The target is a DUF7674 domain-containing protein from Pseudomonadota, and the sequence shown may be only one domain of it. "DUF" marks a domain of unknown function.

Target sequence: MNQKAHRSQLIAAIKEKFPELRAEINQERGLLLYEVAVLIRFVQAKIDLGDRESVPVAYQLLNEFYMNGNLAVSSIIRDAVAEDLVLTQTKSLDRTWAFSLLPAALKAERKAWFEFMGYKPE

The binder is a minibinder of 64 residues, most of whose contacts come from its first helix, with others from its second helix and the loop between them.

Starting binder sequence: MSELQKKFLRGIRRLVFNYIVKGRFSKEELKERLKKFLNHNKDNEELKELVEEAREKVKEYFGD

Backbone model:
Amino acid sequence: MNQKAHRSQLIAAIKEKFPELRAEINQERGLLLYEVAVLIRFVQAKIDLGDRESVPVAYQLLNEFYMNGNLAVSSIIRDAVAEDLVLTQTKSLDRTWAFSLLPAALKAERKAWFEFMGYKPE
Amino acid sequence: MSELQKKFLRGIRRLVFNYIVKGRFSKEELKERLKKFLNHNKDNEELKELVEEAREKVKEYFGD
């Protein structure tokens, strides 16, 4: 019987893939929303630096747990990707590549959320 | 509470979260985004009471 992924599996996967985040995540222990926010802030920094290696790795991890996580896990990832990532273009910063690399399921969730919130389409 | 009403409150919480936790935008920008969100949903009868309650809270918080 397949079981949906638990929050402890998500946190362990983040720490394994991005060991540099362990200390910061540990400071947020027991507060899944803030633990995931550590990863999202890291991804945002990598997007803004143009780190085309780290961003797809993080996206794959987020997508795997979005697709296979229990309700608590998938909902937090959905919210974080749909709302918290900044993918807009500015005069000095082109984030088009990062938007293009979003996994299809997460990109669809973000588009639906933007429509509901009344945000300008990306 | 209906699923639509829950989704509306989630929208409010996400805007506030982006201001308080993420530090993404100023207090004035939060006010503008809240007003846009409320206006976007103003014509939905199921959300009418929630929209009006939220408008009153925005007035209180921002000192109108």

The site on the target is mostly helical and has three kinds of surface. One is a nonpolar patch formed by the target's L33, Y34, A37 and I40, with R41 beside it. The second is an acidic stretch, D79, E83 and D84, with the basic R78 close by. The third is a greasy, aromatic ridge of W113, F116 and M117, which runs on into G118 and Y119. In the starting model, binder residues F17 and V21 faced the first patch, R14 paired with D84, and K7, R10, L15 and F37 covered the ridge.

Each design below carried one mutation and was compared with the parent sequence, the best design up to that point. A mutation was carried forward only if it improved predicted binding. Every structure here is a model, and every result is a computed change in binding, not one measured in the laboratory.

Design 1: K22F

K22 sat near the end of the binder's first helix, and this design replaced it with phenylalanine. Here is how the K22F variant turned out: it was predicted to bind the target far better. The lysine had made only slight contact with the target's D84. F22 lay against A37, I40, R41 and D84, and the neighboring N18 gained a hydrogen bond to D84. A likely reason is that a large nonpolar ring covers A37 and I40 better than a charged chain that hardly engaged them. K22F was carried into the parent sequence.

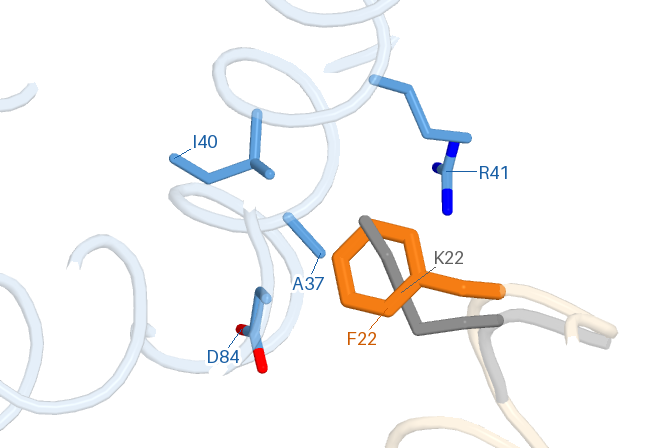
K22F, with the old side chain in gray, the new one in orange and target residues A37, I40, R41 and D84 in blue. These views use one predicted model apiece and draw its polar contacts as dashes; the discussion ignores those that don't recur across predictions.

Design 2: E28K

E28 lay in the binder's second helix, and the mutation reversed its charge. The predicted effect of E28K on binding was neutral. Neither the glutamate nor the lysine held a steady contact with the target, so the charge swap probably took place too far from the interface to matter. The parent sequence was unchanged.

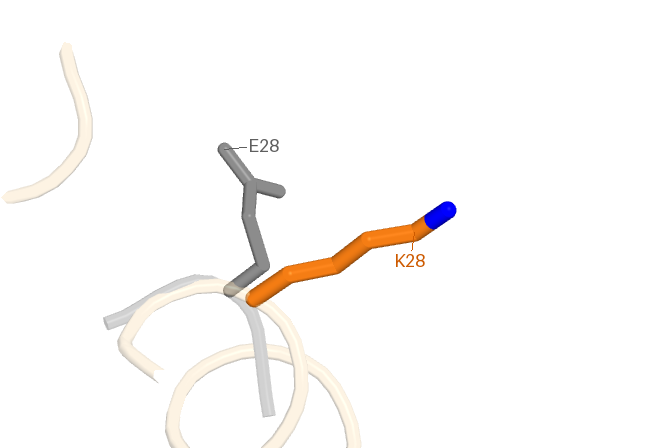
E28K, at a position with no target residue close enough to be drawn.

Design 3: E52K

This was another reversal of charge, now in the binder's third helix. E52K had no appreciable effect on predicted binding. Neither side chain had a steady partner on the target, which fits the result. The parent sequence stayed as it was.

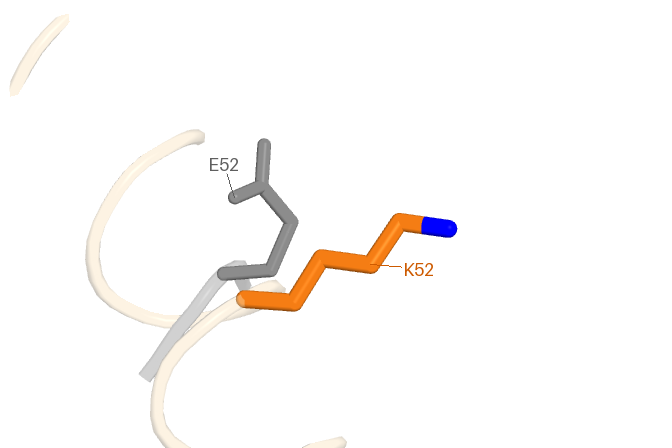
E52K, at a position with no target residue close enough to be drawn.

Design 4: L4N

L4 stood near the start of the first helix, at the edge of the target's F116, and asparagine took its place. The L4N variant came out as follows: it was predicted to bind the target worse. Both side chains made only marginal contact with F116, and R10 even gained contact with D79, so the contacts alone do not explain the loss. One possible reason is that a polar amide is a poorer neighbor for an aromatic ring than leucine is. The mutation was not kept.

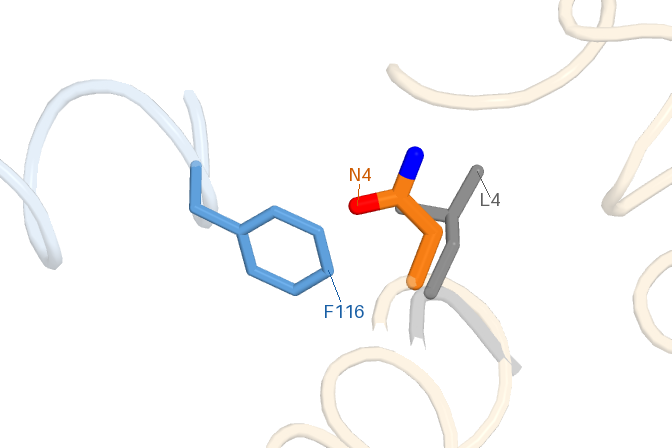
L4N, shown beside target residue F116.

Design 5: F37K

F37, in the second helix, rested against F116 and M117 on the target's ridge. Here a lysine replaced it. The predicted effect of F37K on binding was strongly negative. K37 still touched M117, and its side chain formed a hydrogen bond to the backbone of F116, but the aromatic contact with the F116 side chain was gone. H40 also lost its hydrogen bond to the backbone of E115. The new contacts of L4 with F116 and R10 with D79 did not make up the difference. Placing a charged chain against a greasy surface probably cost more than one hydrogen bond returned. F37 was retained.

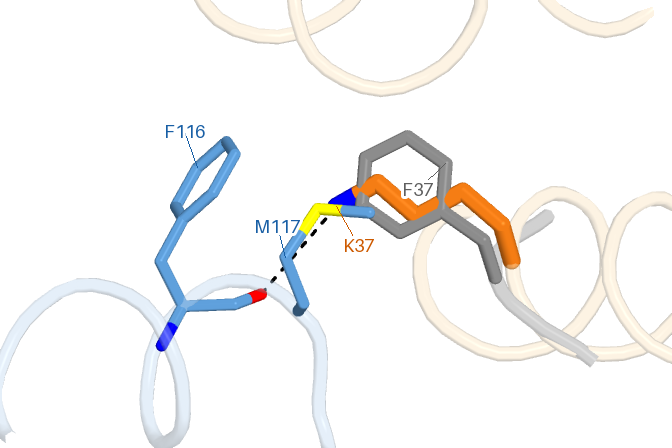
F37K, shown with target residues F116 and M117.

Design 6: G11L

G11 was a glycine in the first helix, just within reach of the target's W113 and M117. The mutation gave it a leucine side chain. G11L greatly weakened predicted binding. The model did not place the variant reliably, so its new contacts cannot be read. The added bulk may have had no room so close to the ridge. The glycine stayed.

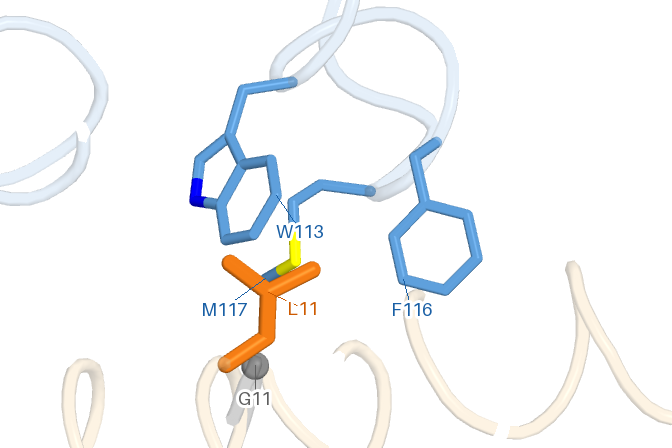
G11L, shown near target residues W113, F116 and M117.

Design 7: R14Y

R14, at the middle of the first helix, formed a salt bridge with D84 and lay against D79, E83 and W113. Tyrosine took its place. The R14Y variant fared as follows: it was predicted to bind the target far worse. Its placement was not modelled with confidence, so no new contacts can be described. Tyrosine carries no positive charge, however, and loss of the pairing with this acidic stretch is a reasonable explanation. The parent sequence kept R14.

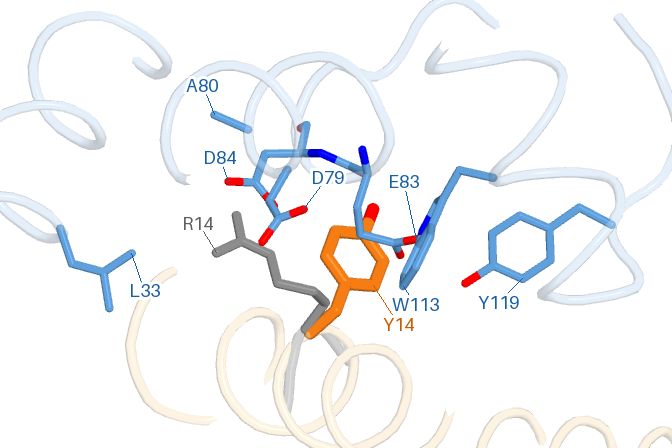
R14Y laid onto the earlier design's pose, with target residues L33, D79, A80, E83, D84, W113 and Y119.

Design 8: F17Y

F17, in the first helix, rested on the target's L33. This mutation added a hydroxyl group to its ring. The predicted effect of F17Y on binding was neutral. Y17 kept the contact with L33 and also reached D84. Since the aromatic ring was preserved, the nonpolar contact probably was too, and the extra contact brought no predicted gain. The mutation was not carried forward.

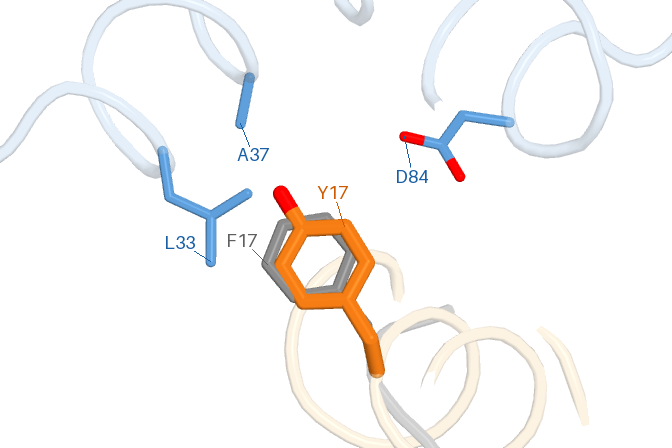
F17Y, shown with target residues L33, A37 and D84.

Design 9: L15A

L15 of the first helix sat against the target's M117, and the mutation cut it back to alanine. L15A greatly weakened predicted binding. A15 lost M117 and only grazed E83. L4 gained contact with F116, and N18 with D84, but neither compensated. The short side chain probably left the surface around M117 poorly covered. L15 was kept.

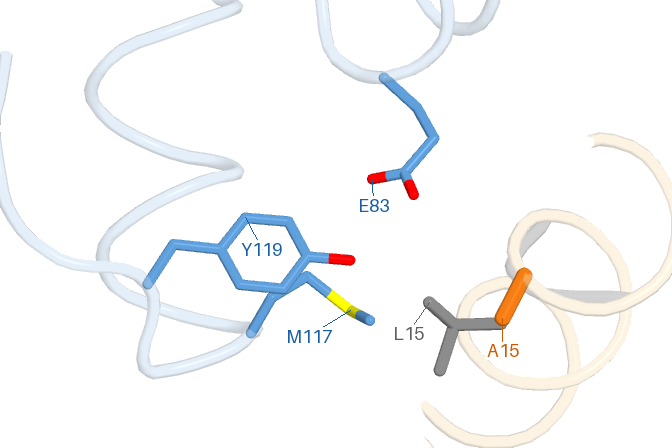
L15A, shown with target residues E83, M117 and Y119.

Design 10: F22H

The phenylalanine introduced at position 22 was now exchanged for histidine, a smaller and more polar ring. The result for the F22H variant was this: it was predicted to bind the target about as well as the parent sequence. H22 gave up I40 and R41 but stayed against A37 and D84, and it added a hydrogen bond to D84. That polar contact may have offset the lost nonpolar cover. F22 remained in the parent sequence.

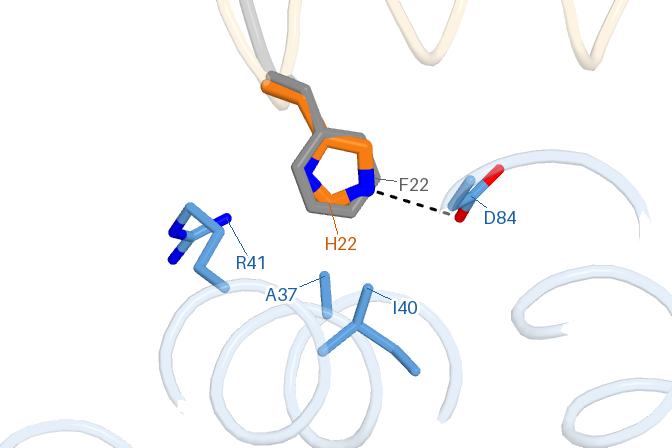
F22H, shown with target residues A37, I40, R41 and D84.

Design 11: N18H

N18, in the first helix, made a hydrogen bond to the target's D84. Histidine replaced it. The predicted effect of N18H on binding was strongly negative. The variant had no reliably modelled placement, so the fate of the hydrogen bond is unknown. The larger ring may not have fitted in the space held by the compact asparagine. N18 was retained.

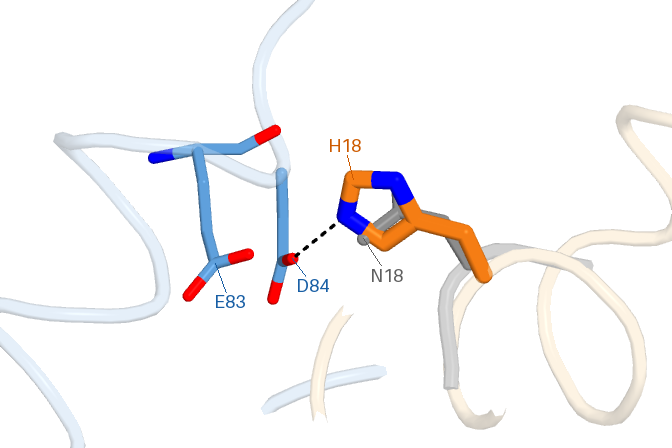
N18H, shown with target residues E83 and D84.

Design 12: F37I

Position 37 was tested again, this time with isoleucine, which is nonpolar but not aromatic. F37I weakened predicted binding. I37 still touched M117 but lost F116, and L15 lost its own contact with M117. L4 gained F116 and R10 gained D79, without restoring the balance. Together with F37K, this suggests that the aromatic ring itself matters against F116. F37 stayed in place.

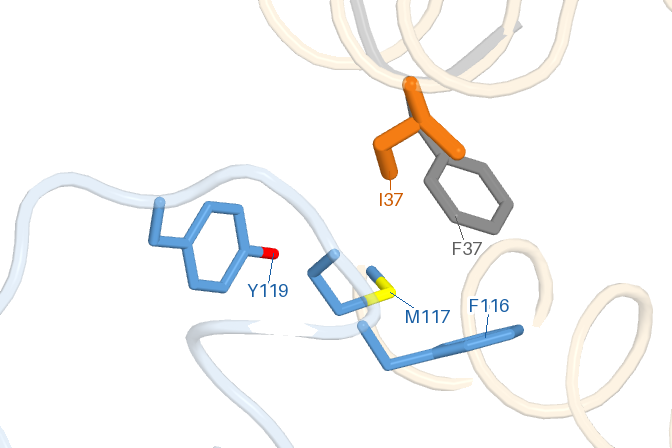
F37I, shown with target residues F116, M117 and Y119.

Design 13: N41H

N41, in the second helix, only skimmed the target's F116, and histidine took its place. The N41H variant gave this result: it was predicted to bind the target better. The side chain of H41 formed a hydrogen bond to the backbone of F116 and also lay against that residue. L4 gained contact with F116, while H40 lost its hydrogen bond to the same backbone. Histidine probably suits this spot because it is both aromatic and able to hydrogen-bond. N41H joined K22F in the parent sequence.

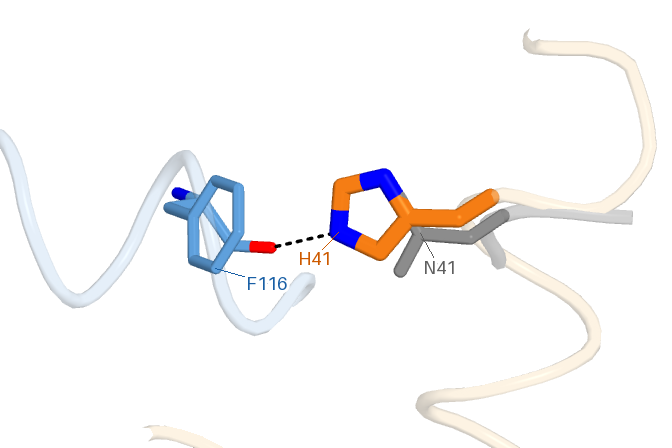
N41H, shown with target residue F116.

Design 14: E28K

The charge reversal at position 28 was repeated in the new parent sequence. The predicted effect of E28K on binding was again neutral. As before, neither side chain made steady contact with the target, in keeping with a position outside the interface. E28 remained.

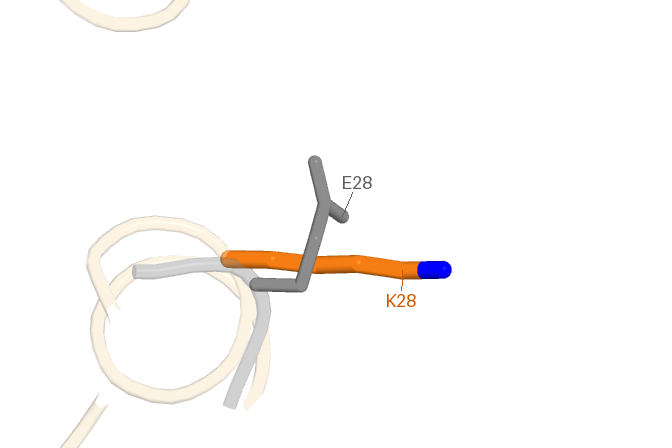
E28K in the updated parent sequence, with no target residue close enough to be drawn.

Design 15: R14N

Asparagine, smaller than arginine and uncharged, was placed at position 14. R14N greatly weakened predicted binding. N14 formed hydrogen bonds to E83 and D84, but the salt bridge with D84 and the contacts with D79 and W113 disappeared. R10 gained a salt bridge with E83, and F17 exchanged Y34 for D84. As with R14Y, loss of the positive charge at this position is a likely cause. R14 was kept.

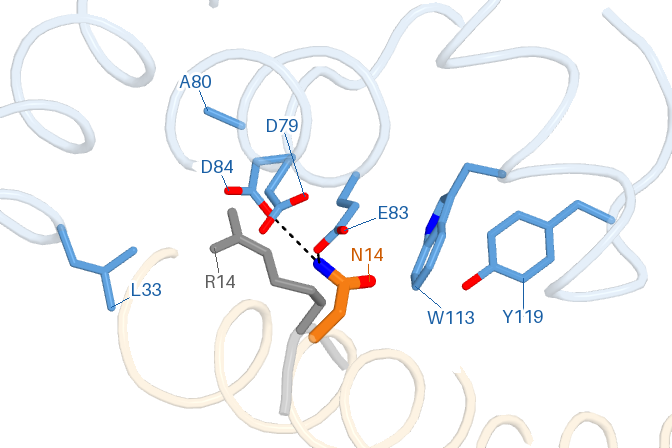
R14N, shown with target residues L33, D79, A80, E83, D84, W113 and Y119.

Design 16: F22I

Isoleucine was the next residue tried at position 22. The F22I variant behaved as follows: it was predicted to bind the target about as well as the parent sequence. I22 held on to A37 but lost I40, R41 and D84. Elsewhere, R14 lost W113, and R24 moved its hydrogen bond from the backbone of D84 to that of E83, with a new salt bridge to E83. These shifts may have balanced one another. F22 stayed.

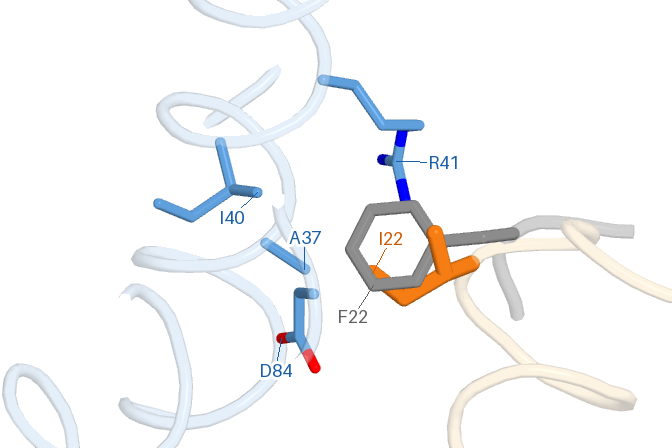
F22I, shown with target residues A37, I40, R41 and D84.

Design 17: F17I

In the current parent sequence, F17 touched both L33 and Y34. Isoleucine replaced it. The predicted effect of F17I on binding was neutral. I17 kept L33 and lost Y34. With F17Y also neutral, contact with L33 may be the main requirement here, and an aromatic ring does not seem essential. The parent sequence was unchanged.

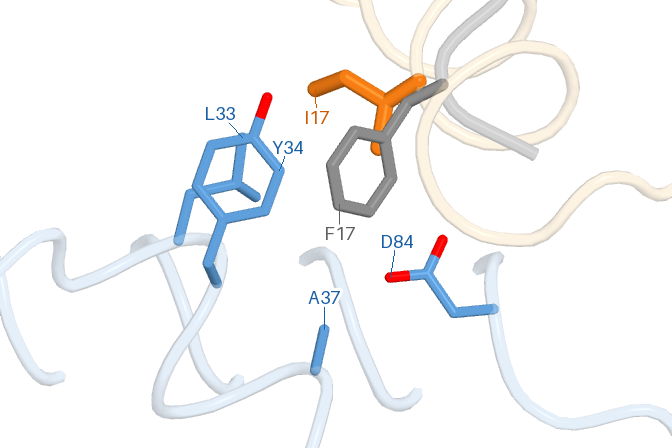
F17I, shown with target residues L33, Y34, A37 and D84.

Design 18: N18H

Histidine at position 18 was tested again, now alongside H41. N18H once more greatly weakened predicted binding. This time the placement could be read: H18 kept a hydrogen bond to D84 and lay against E83 and D84, while R14 gained a salt bridge with E83. These contacts look favorable and do not explain the loss. Histidine's greater size remains a possible cause, no more than that. N18 was retained.

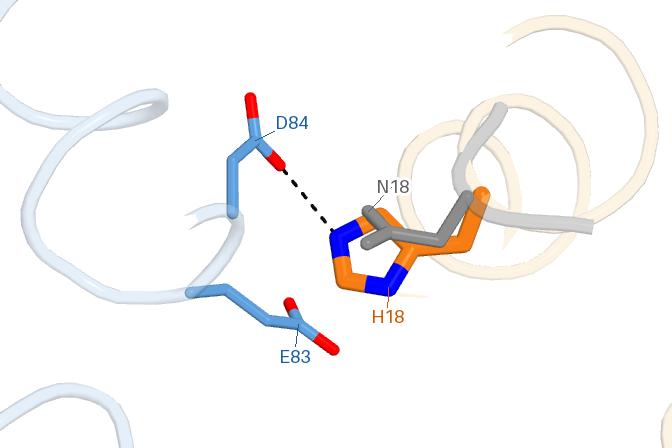
N18H in the updated parent sequence, shown with target residues E83 and D84.

Design 19: L15F

Phenylalanine, larger than leucine, was placed at position 15. The L15F variant ended as follows: it was predicted to bind the target far worse. F15 kept M117 and added Y119, and H40 gained a hydrogen bond to the backbone of F116, but R14 lost W113. Since alanine also failed in the predictions, the position may need a side chain of intermediate size. L15 was kept.

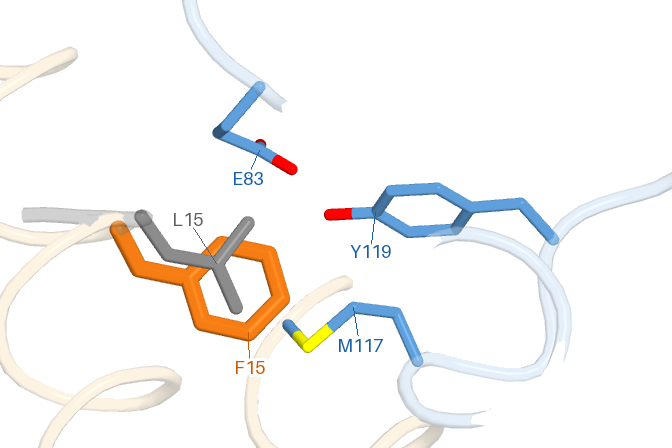
L15F, shown with target residues E83, M117 and Y119.

The final design

The best design overall was the parent sequence carrying K22F and N41H, predicted to bind far better than the starting design.

Final binder sequence: MSELQKKFLRGIRRLVFNYIVFGRFSKEELKERLKKFLNHHKDNEELKELVEEAREKVKEYFGD

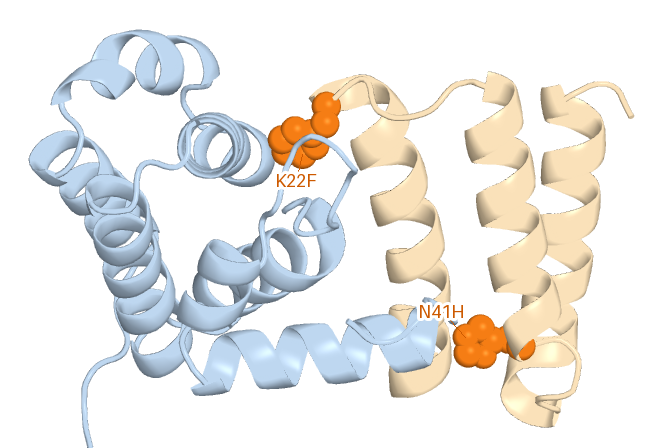
The whole final complex, with the target in pale blue, the binder in pale orange and the mutated side chains, F22 and H41, as orange spheres.

What this target wants from a binder

The predictions favor a first helix that meets all three surfaces of the site. Against the acidic stretch, position 14 should be arginine, since both uncharged replacements were predicted to be much worse, even the one that kept hydrogen bonds. Position 18 should stay asparagine, because histidine failed twice, for reasons the contacts leave open.

Against the nonpolar patch, position 22 should carry a side chain that rests on A37. Phenylalanine, histidine and isoleucine were predicted to perform about equally, and the original lysine far worse. Position 17 is tolerant: phenylalanine, tyrosine and isoleucine all kept L33 and scored alike in the predictions.

The ridge of W113, F116 and M117 is less forgiving. Position 15 favors leucine over both a smaller and a larger side chain, position 37 favors phenylalanine, and position 4 favors leucine over asparagine. Position 41 favors histidine, which can both touch F116 and hydrogen-bond to its backbone. Position 11 is best left as glycine, at least in preference to leucine.

What to avoid, then, is charge against the ridge, loss of the arginine facing D84, and added bulk at positions 11 and 15. Charge swaps at positions 28 and 52, away from the target, are predicted to gain nothing. K7, R10, V21, R24 and H40 also touch the target in the final model, but they were never varied, so their individual importance remains untested.